# Editing a nanobody against ribonuclease Z

The target was ribonuclease Z (Rnz) from Nitrososphaerota, possibly just one domain of it: MQQGEEVVIENKSIKPSEVMGPNIPGKKIGVSGDTRPTKKLEVFFKNCDYLVFDSTYLDELKEKAIQTLHSTAKEAAVFAKNANVSNLILTHFSARYKDEKVLLDEAKTVHNSVIAANDQLKIDIV

The starting binder was a 125-residue nanobody: QVQLQESGGGLVQPGGSLRLSCAASGLTSSILLPGWFRQAPGKEREFVAMILWNGGNTDYADSVKGRFTISRDNGKNTVYLQMDSLKPEDTAVYYCAAISYYRSPDYGPKLHLSWGQGTQVTVSS

A model of the two together, with the target as the first chain:
């Protein structure tokens, strides 16, 4: 799954370059995009050293995550644990959260290595 | 978008130490995962160490655990590799690398890999 093969996820044809990070020696790096966690994705991202995953809401708003086809911080962390991901990187936080720490704290109840990408996105957008 | 410049390489005797530096410039706020890789003559480039920019979690190749330490300067755009107890098999060109995070309006999040030009480390009598 490191390069070249087309993968079908959620009835969509997705190329590895659209869901895998850059090829880096000795490390498997994945990027989920805006998504719900699924079993097919867990297989696709199995054993990633680093995974960037959608974490739009806290799990208390799981219904909203489902309705908008996004994920919660807890769902991202459960996903990472099930896929044996070493380092989870959360992204795509709802603007309702003033401090992404609340999302990190939720994910850390499930997965032991979690960081946020949000601060870097703010600066890059400028 | 991100430019990387290594320094600190050189010739050292077995058992010696070197400290490599990697200065980052450009869109440095986008950096998620800076790290060090190396390539010995006739071999493929291999992972040495990485550090998560936020949180500071580190990851090392088994061959360097306990001898090498990756670190970064808070608020600075510099990543270091402290190399102790150097052995002849550590001889290689050492490359700084950084994975940066972007969010594309059309395709969601993207990761980009930047490489420095490399610095030679030679461990020999």
């Amino acid at each position: 799954m490191q390069q070249g093969e087309e993968v079908v996820i959620e009835n969509k044809s997705i190329k590895p370059s659209e869901v895998m990070g850059p090829n880096i020696p000795g490390k498997k790096i994945g990027v989920s995009g805006d998504t719900r966690p699924t079993k097919k994705l867990e297989v696709f991202f199995k054993n990633c050293d680093y995974l960037v995953f959608d974490s739009t809401y806290l799990d208390e708003l799981k219904e909203k995550a489902i309705q908008t086809l996004h994920s919660t911080a807890k769902e991202a962390a459960v996903f990472a644990k099930n896929a044996n991901v070493s380092n989870l990187i959360l992204t795509h936080f709802s603007a309702r959260y003033k401090d992404e720490k609340v999302l990190l704290d939720e994910a850390k109840t499930v997965h032991n290595s979690v960081i946020a990408a949000n601060d870097q996105l703010k600066i890059d957008i400028v | 978008q991100v430019q990387l410049q290594e320094s600190g390489g050189g010739l050292v005797q077995p058992g010696g130490s070197l400290r490599l530096s990697c200065a980052a410039s450009g869109l440095t706020s986008s950096i998620l995962l800076p790290g060090w890789f190396r390539q010995a003559p006739g071999k493929e480039r291999e992972f040495v160490a990485m550090i998560l920019w936020n949180g500071g979690n580190t990851d090392y190749a088994d061959s360097v655990k306990g001898r090498f330490t990756i670190s970064r300067d808070n608020g600075k755009n510099t990543v270091y590799l402290q190399m102790d107890s150097l052995k002849p098999e550590d001889t290689a060109v050492y490359y700084c690398a950084a994975i940066s995070y972007y969010r594309s309006p059309d395709y969601g999040p993207k990761l980009h890999l930047s490489w420095g030009q490399g610095t030679q480390v030679t461990v020999s009598s």

The site combined largely hydrophobic strands, bearing target Val31, Tyr50, Val52 and Ile89, with loops carrying target Pro22, Lys27 and Asp34. The nanobody covered it with all three binding loops (CDR1, CDR2 and CDR3) and part of its framework.

All structures and outcomes here were computed, with no experimental backing. Numbering is sequential along each chain rather than by an antibody scheme, and every edit is to the binder.

## Round 1: Leu52→Met, Pro109→Asn, Lys110→Arg

After these edits, the predicted interface was plausibly as stable as before, so the starting sequence remained the working design. In CDR2, Met52 lay against target Tyr50, Asn87 and Ile115, as leucine had. In CDR3, Asn109 exchanged proline's packing against target Val31 and Gly33 for a hydrogen bond to the backbone of target Ser32. Neither residue at 110 made lasting contact.

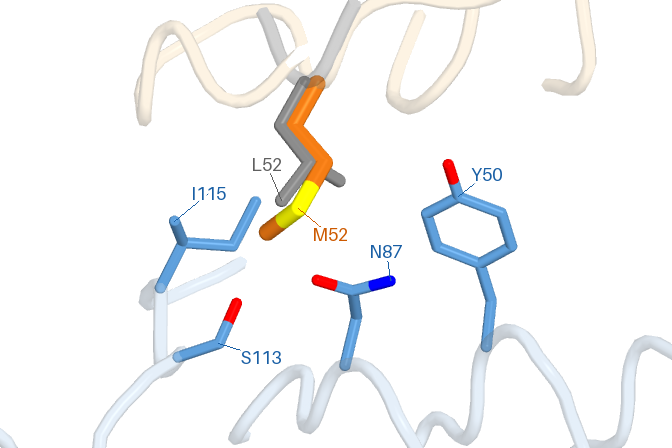
Leu52→Met, with the old side chain gray, the new one orange, and target Tyr50, Asn87 and Ile115 blue. Only one of the repeated predictions is pictured each time, with dashes for its possible hydrogen bonds; the discussion ignores those that don't recur across predictions.

## Round 2: Leu32→Pro, Tyr102→Phe, Leu111→Val

This change badly hurt predicted binding and was dropped. In CDR1, position 32 left target Ile89 and Ala117 for Leu121, and the pose shifted. Binder Phe102 reached target Ile125, while Val111 kept leucine's partners. Losing Leu32's hydrophobic packing may have mattered, though no edit was isolated.

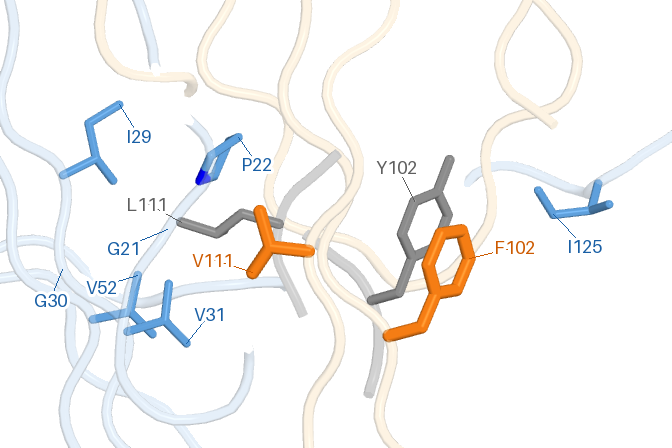
Leu111→Val and Tyr102→Phe with target Pro22, Val31 and Ile125.

## Round 3: Leu52→Met, Tyr107→Asn, Pro109→Asn

This variant's modelled grip was tighter, and it became the working design. Met52 and Asn109 behaved as in round 1, and position 107 had no steady partner before or after. The binder resettled, bringing its Tyr101 against target Asn118 and breaking Asn54's hydrogen bond to the backbone of target Ala116. The contrast with round 1 points toward adding Asn107 or omitting Arg110, presumably acting through loop shape.

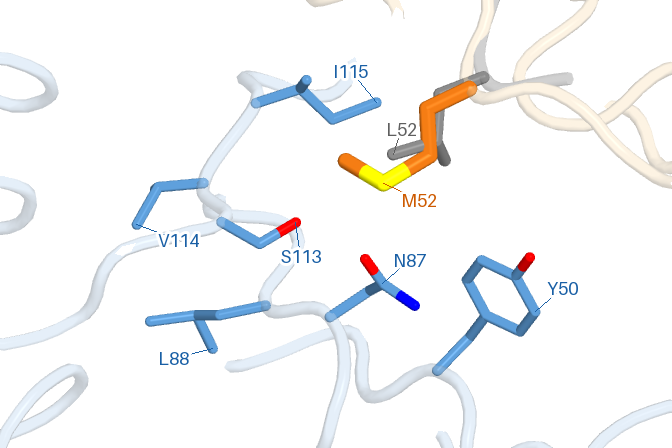
Leu52→Met beside target Tyr50, Asn87 and Ile115.

## Round 4: His112→Pro

Honestly, this mutant looked like a big step backward in the prediction, and it was set aside. His112, in CDR3, had no steady contact to lose, yet the variant could not be placed confidently. Proline restricts the backbone and may have strained this version of the loop.

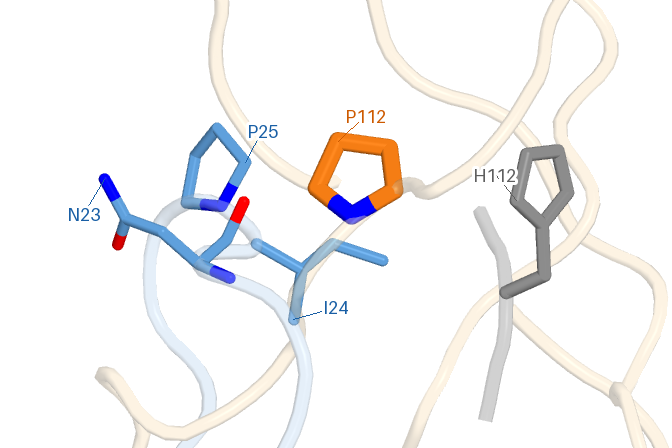
His112→Pro, laid onto the earlier pose, with target Asn23, Ile24 and Pro25.

## Round 5: Asn109→Gly

The computed interface after this edit was plausibly less stable, so Asn109 stayed. Glycine lost the hydrogen bond to target Ser32 and only grazed target Val31 as the pose moved. Proline had offered packing and asparagine a polar bond, whereas glycine probably left the loop without either support.

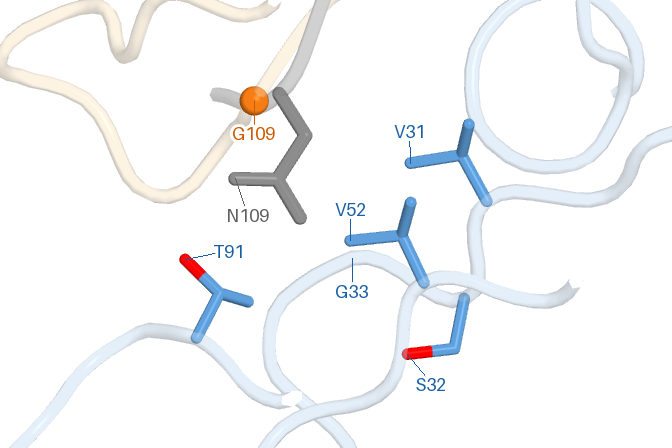
Asn109→Gly near target Val31, Ser32 and Gly33.

## Round 6: Pro34→Ala, Ser100→Thr, Lys110→Gln

The change helped predicted binding, and all three edits joined the working design. None of these CDR1 and CDR3 positions held steady contact before or after. Elsewhere, binder Trp115 took over from Ile99 against target Ile24. The contacts do not clearly explain the gain.

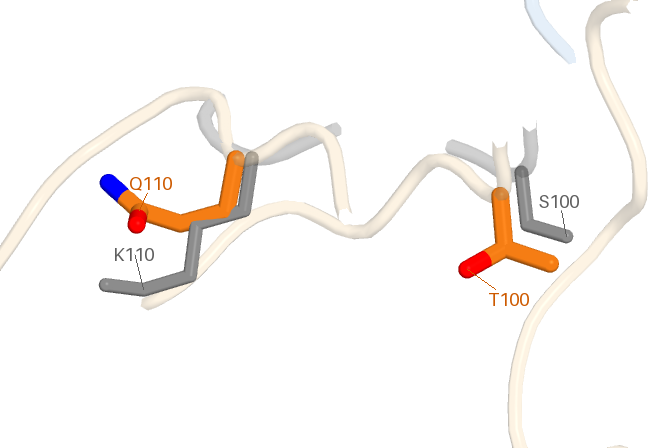
Lys110→Gln and Ser100→Thr, with no target residue near enough to draw.

## Round 7: Leu27→Gly, Leu32→Glu, Asn54→Arg

The variant's predicted grip was far looser, and it was discarded. No reliable pose emerged. Binder Leu27 and Asn54 had only skimmed the surface, but Leu32 had rested on target Ile89 and Ala117. A charge on that nonpolar patch is a plausible, unproven cause.

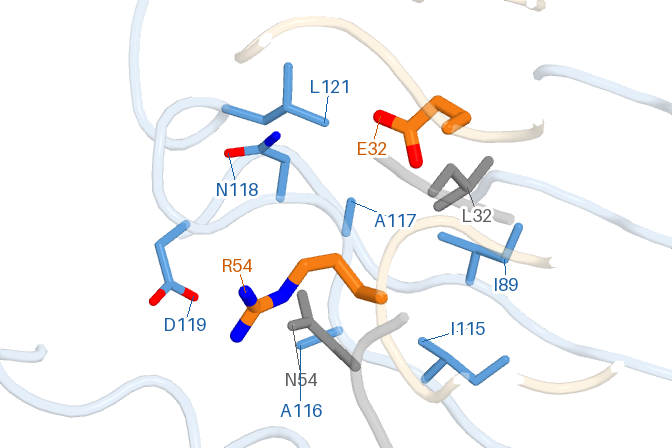
Asn54→Arg and Leu32→Glu with target Ile89, Ile115 and Ala117.

## Round 8: His112→Pro

This time the mutant looked like an improvement in the prediction, and it became the working design. Neither histidine nor proline held on to the target. Only the round 6 edits separated this attempt from round 4, so they may have let CDR3 accommodate a rigid proline, although variability in the prediction could also contribute.

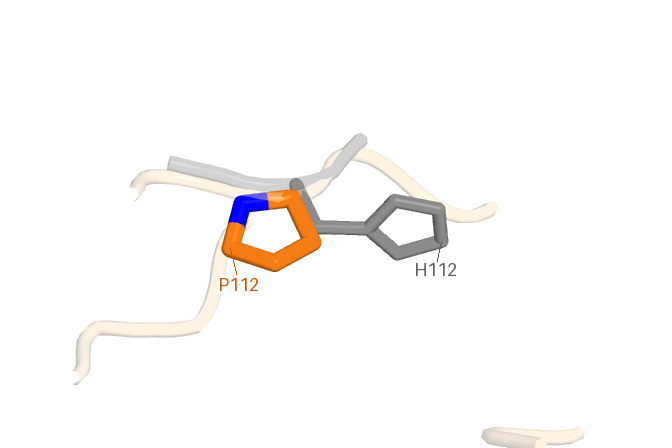
His112→Pro, with no target residue within drawing range.

## Round 9: Ser29→Arg, Gly55→Asn, Asn109→Asp

The modelled interface was plausibly as stable as before, and the edits were not kept. Arg29 formed a salt bridge with target Asp119, and Asn55 leaned on target Ile115. However, Asp109 traded the bond to target Ser32 for packing against target Val31, putting its negative charge near target Asp34. Gains and losses may have cancelled.

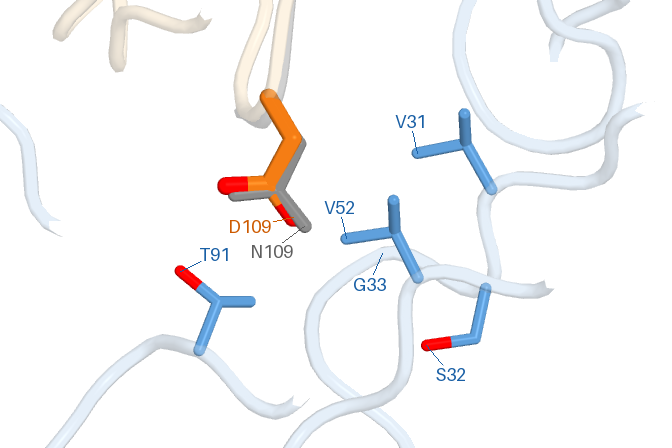
Asn109→Asp beside target Val31, Ser32 and Gly33.

## Round 10: Thr28→Ser, Asn57→Gly, Tyr101→Asn

These edits sharply hurt computed binding and were rejected. Tyr101 had hydrogen-bonded to target Thr91 and lain across target Ala117, Asn118 and Asp119, while the smaller asparagine scarcely reached the surface. Gly57 lost the bond to target Ser113, Ser28 lost a faint contact, and the pose shifted. The missing ring and bonds probably shared the blame.

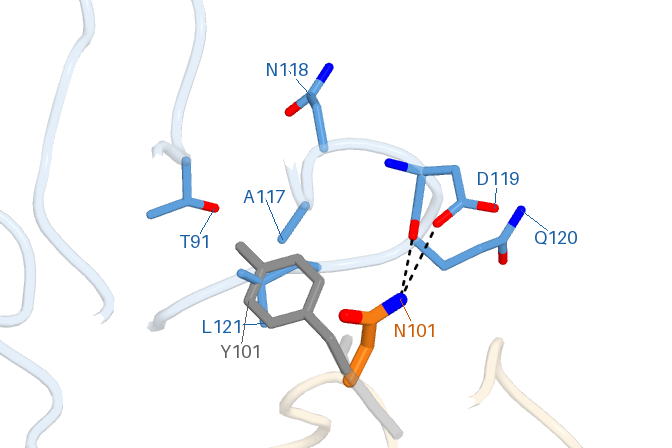
Tyr101→Asn with target Thr91, Ala117, Asn118 and Asp119.

## Round 11: Ser29→Asp

This variant's expected grip was looser, so Ser29 stayed. The CDR1 position went from brushing target Leu121 to brushing target Asn118. As the binder moved, its Ser30 lost a hydrogen bond to the backbone of target Asn118, and its Arg103 stopped packing against target His92. Repulsion from target Asp119, which arginine had reached in round 9, is a reasonable explanation.

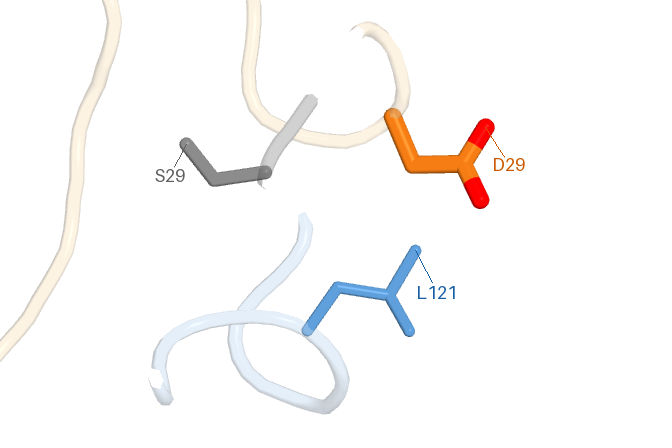
Ser29→Asp near target Leu121, with the old binder laid onto the new pose.

## Round 12: Leu27→Pro, Ser30→Gly, Leu111→Val

As modelled, this mutant looked like a long step backward, and it was dropped. Gly30 gave up serine's bonds to the backbone of target Asn118 and Gln120. The shorter Val111 no longer reached target Val52, and Pro27 lost a light contact. In the altered pose, Tyr101's bond to target Thr91 also broke. Weakening CDR1 and CDR3 together was probably too much.

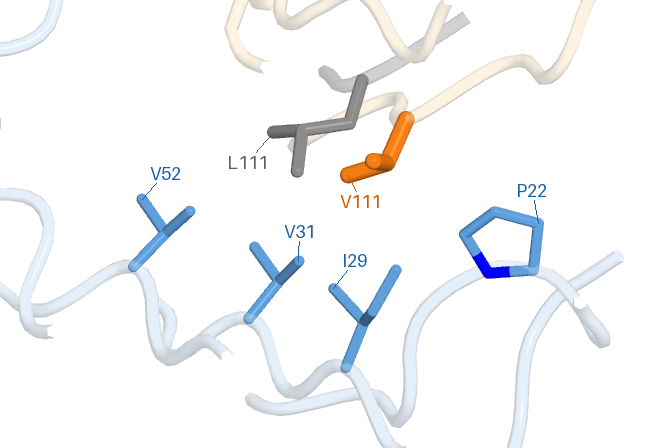
Leu111→Val among target Pro22, Ile29, Val31 and Val52.

## Round 13: Thr28→Asp, Gly55→Lys, Leu113→Glu

The predicted interface was plausibly much less stable, leaving the working design unchanged. Glu113 pressed a charge against nonpolar target Pro22 and Ile24, where leucine had covered the proline. Lys55 touched target Ile115 but approached the similarly charged target Lys108, while Asp28 only grazed target Lys122. Either mismatch could have contributed.

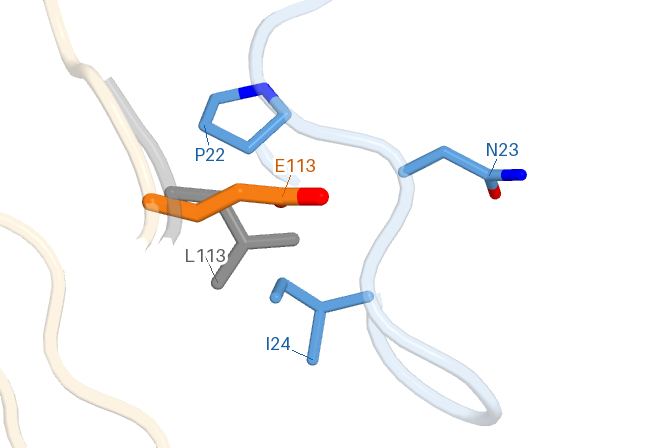
Leu113→Glu beside target Pro22, Asn23 and Ile24.

## Round 14: Ser30→Pro, Tyr101→Phe, Arg103→Lys

The change was neutral for predicted binding and was not adopted. Phe101 kept the ring's packing without the bond to target Thr91. Lys103 preserved arginine's salt bridge to target Asp34 and its contacts with target His92. Pro30 replaced hydrogen bonds with packing along target Asn118 through Leu121. Keeping the ring and charge, with that added packing, apparently sufficed.

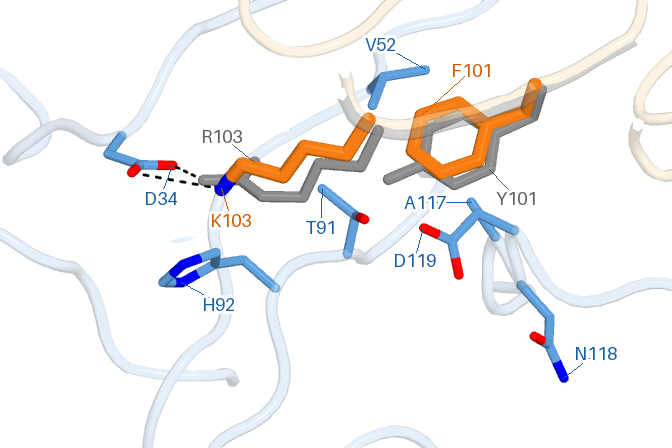
Tyr101→Phe and Arg103→Lys with target Asp34, Thr91, His92 and Ala117.

## Round 15: Tyr101→Trp, Arg103→Ser, Leu111→Glu

This variant's computed grip was far looser, and it was discarded. The pose shifted, and bulky Trp101 settled on a broad patch including target Val31, Val52 and His92. Ser103 lost the salt bridge to target Asp34, and Glu111 abandoned leucine's hydrophobic partners. The tryptophan's extensive packing apparently could not offset those losses.

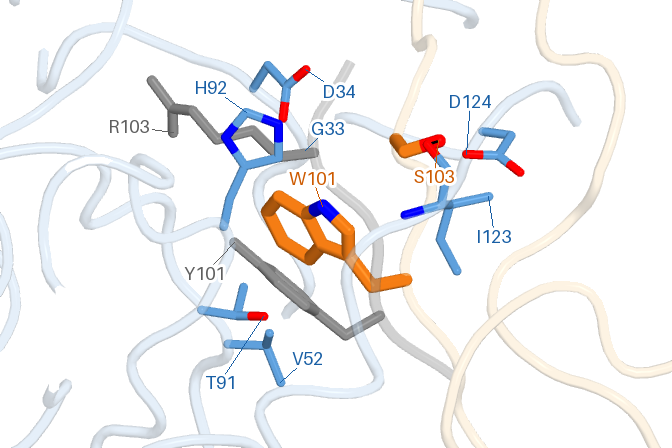
Tyr101→Trp and Arg103→Ser near target Asp34, Val52 and His92, with the old binder laid onto the new pose.

## The final design

The best design came from round 8 and was predicted to bind far better than the start. It carried Pro34→Ala, Leu52→Met, Ser100→Thr, Tyr107→Asn, Pro109→Asn, Lys110→Gln and His112→Pro.

Its sequence was: QVQLQESGGGLVQPGGSLRLSCAASGLTSSILLAGWFRQAPGKEREFVAMIMWNGGNTDYADSVKGRFTISRDNGKNTVYLQMDSLKPEDTAVYYCAAITYYRSPDNGNQLPLSWGQGTQVTVSS

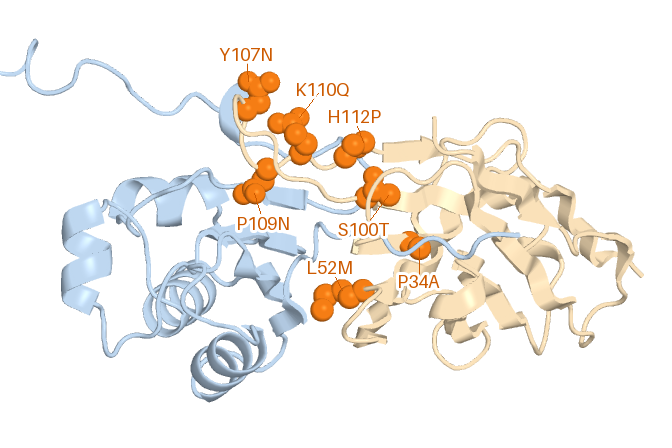
The final complex, with the target pale blue, the binder pale orange and the changed side chains as orange spheres.

## What this target wants

The predictions favor hydrophobic coverage: binder Leu32 on target Ile89 and Ala117, binder Leu111 on target Pro22, Val31 and Val52, and binder Leu113 on target Pro22. Leucine or methionine at 52 joined binder Leu33 and Met50 around target Tyr50. Framework Phe37, Phe47 and Trp115 added packing but were never varied.

They also favor an aromatic ring at binder 101, either tyrosine or phenylalanine, and a positive charge at 103 facing target Asp34. Binder Ser30, Asn57 and Asn109 supplied hydrogen bonds, though packing appeared able to substitute at 30 and 109.

The predictions argue against charges on the nonpolar patches, an acid at binder 29, and glycine in place of a bonding side chain, although much of that evidence came from grouped edits. Loop positions without steady target contact deserve attention too: every predicted gain included one, and their value seemed to depend on the surrounding sequence.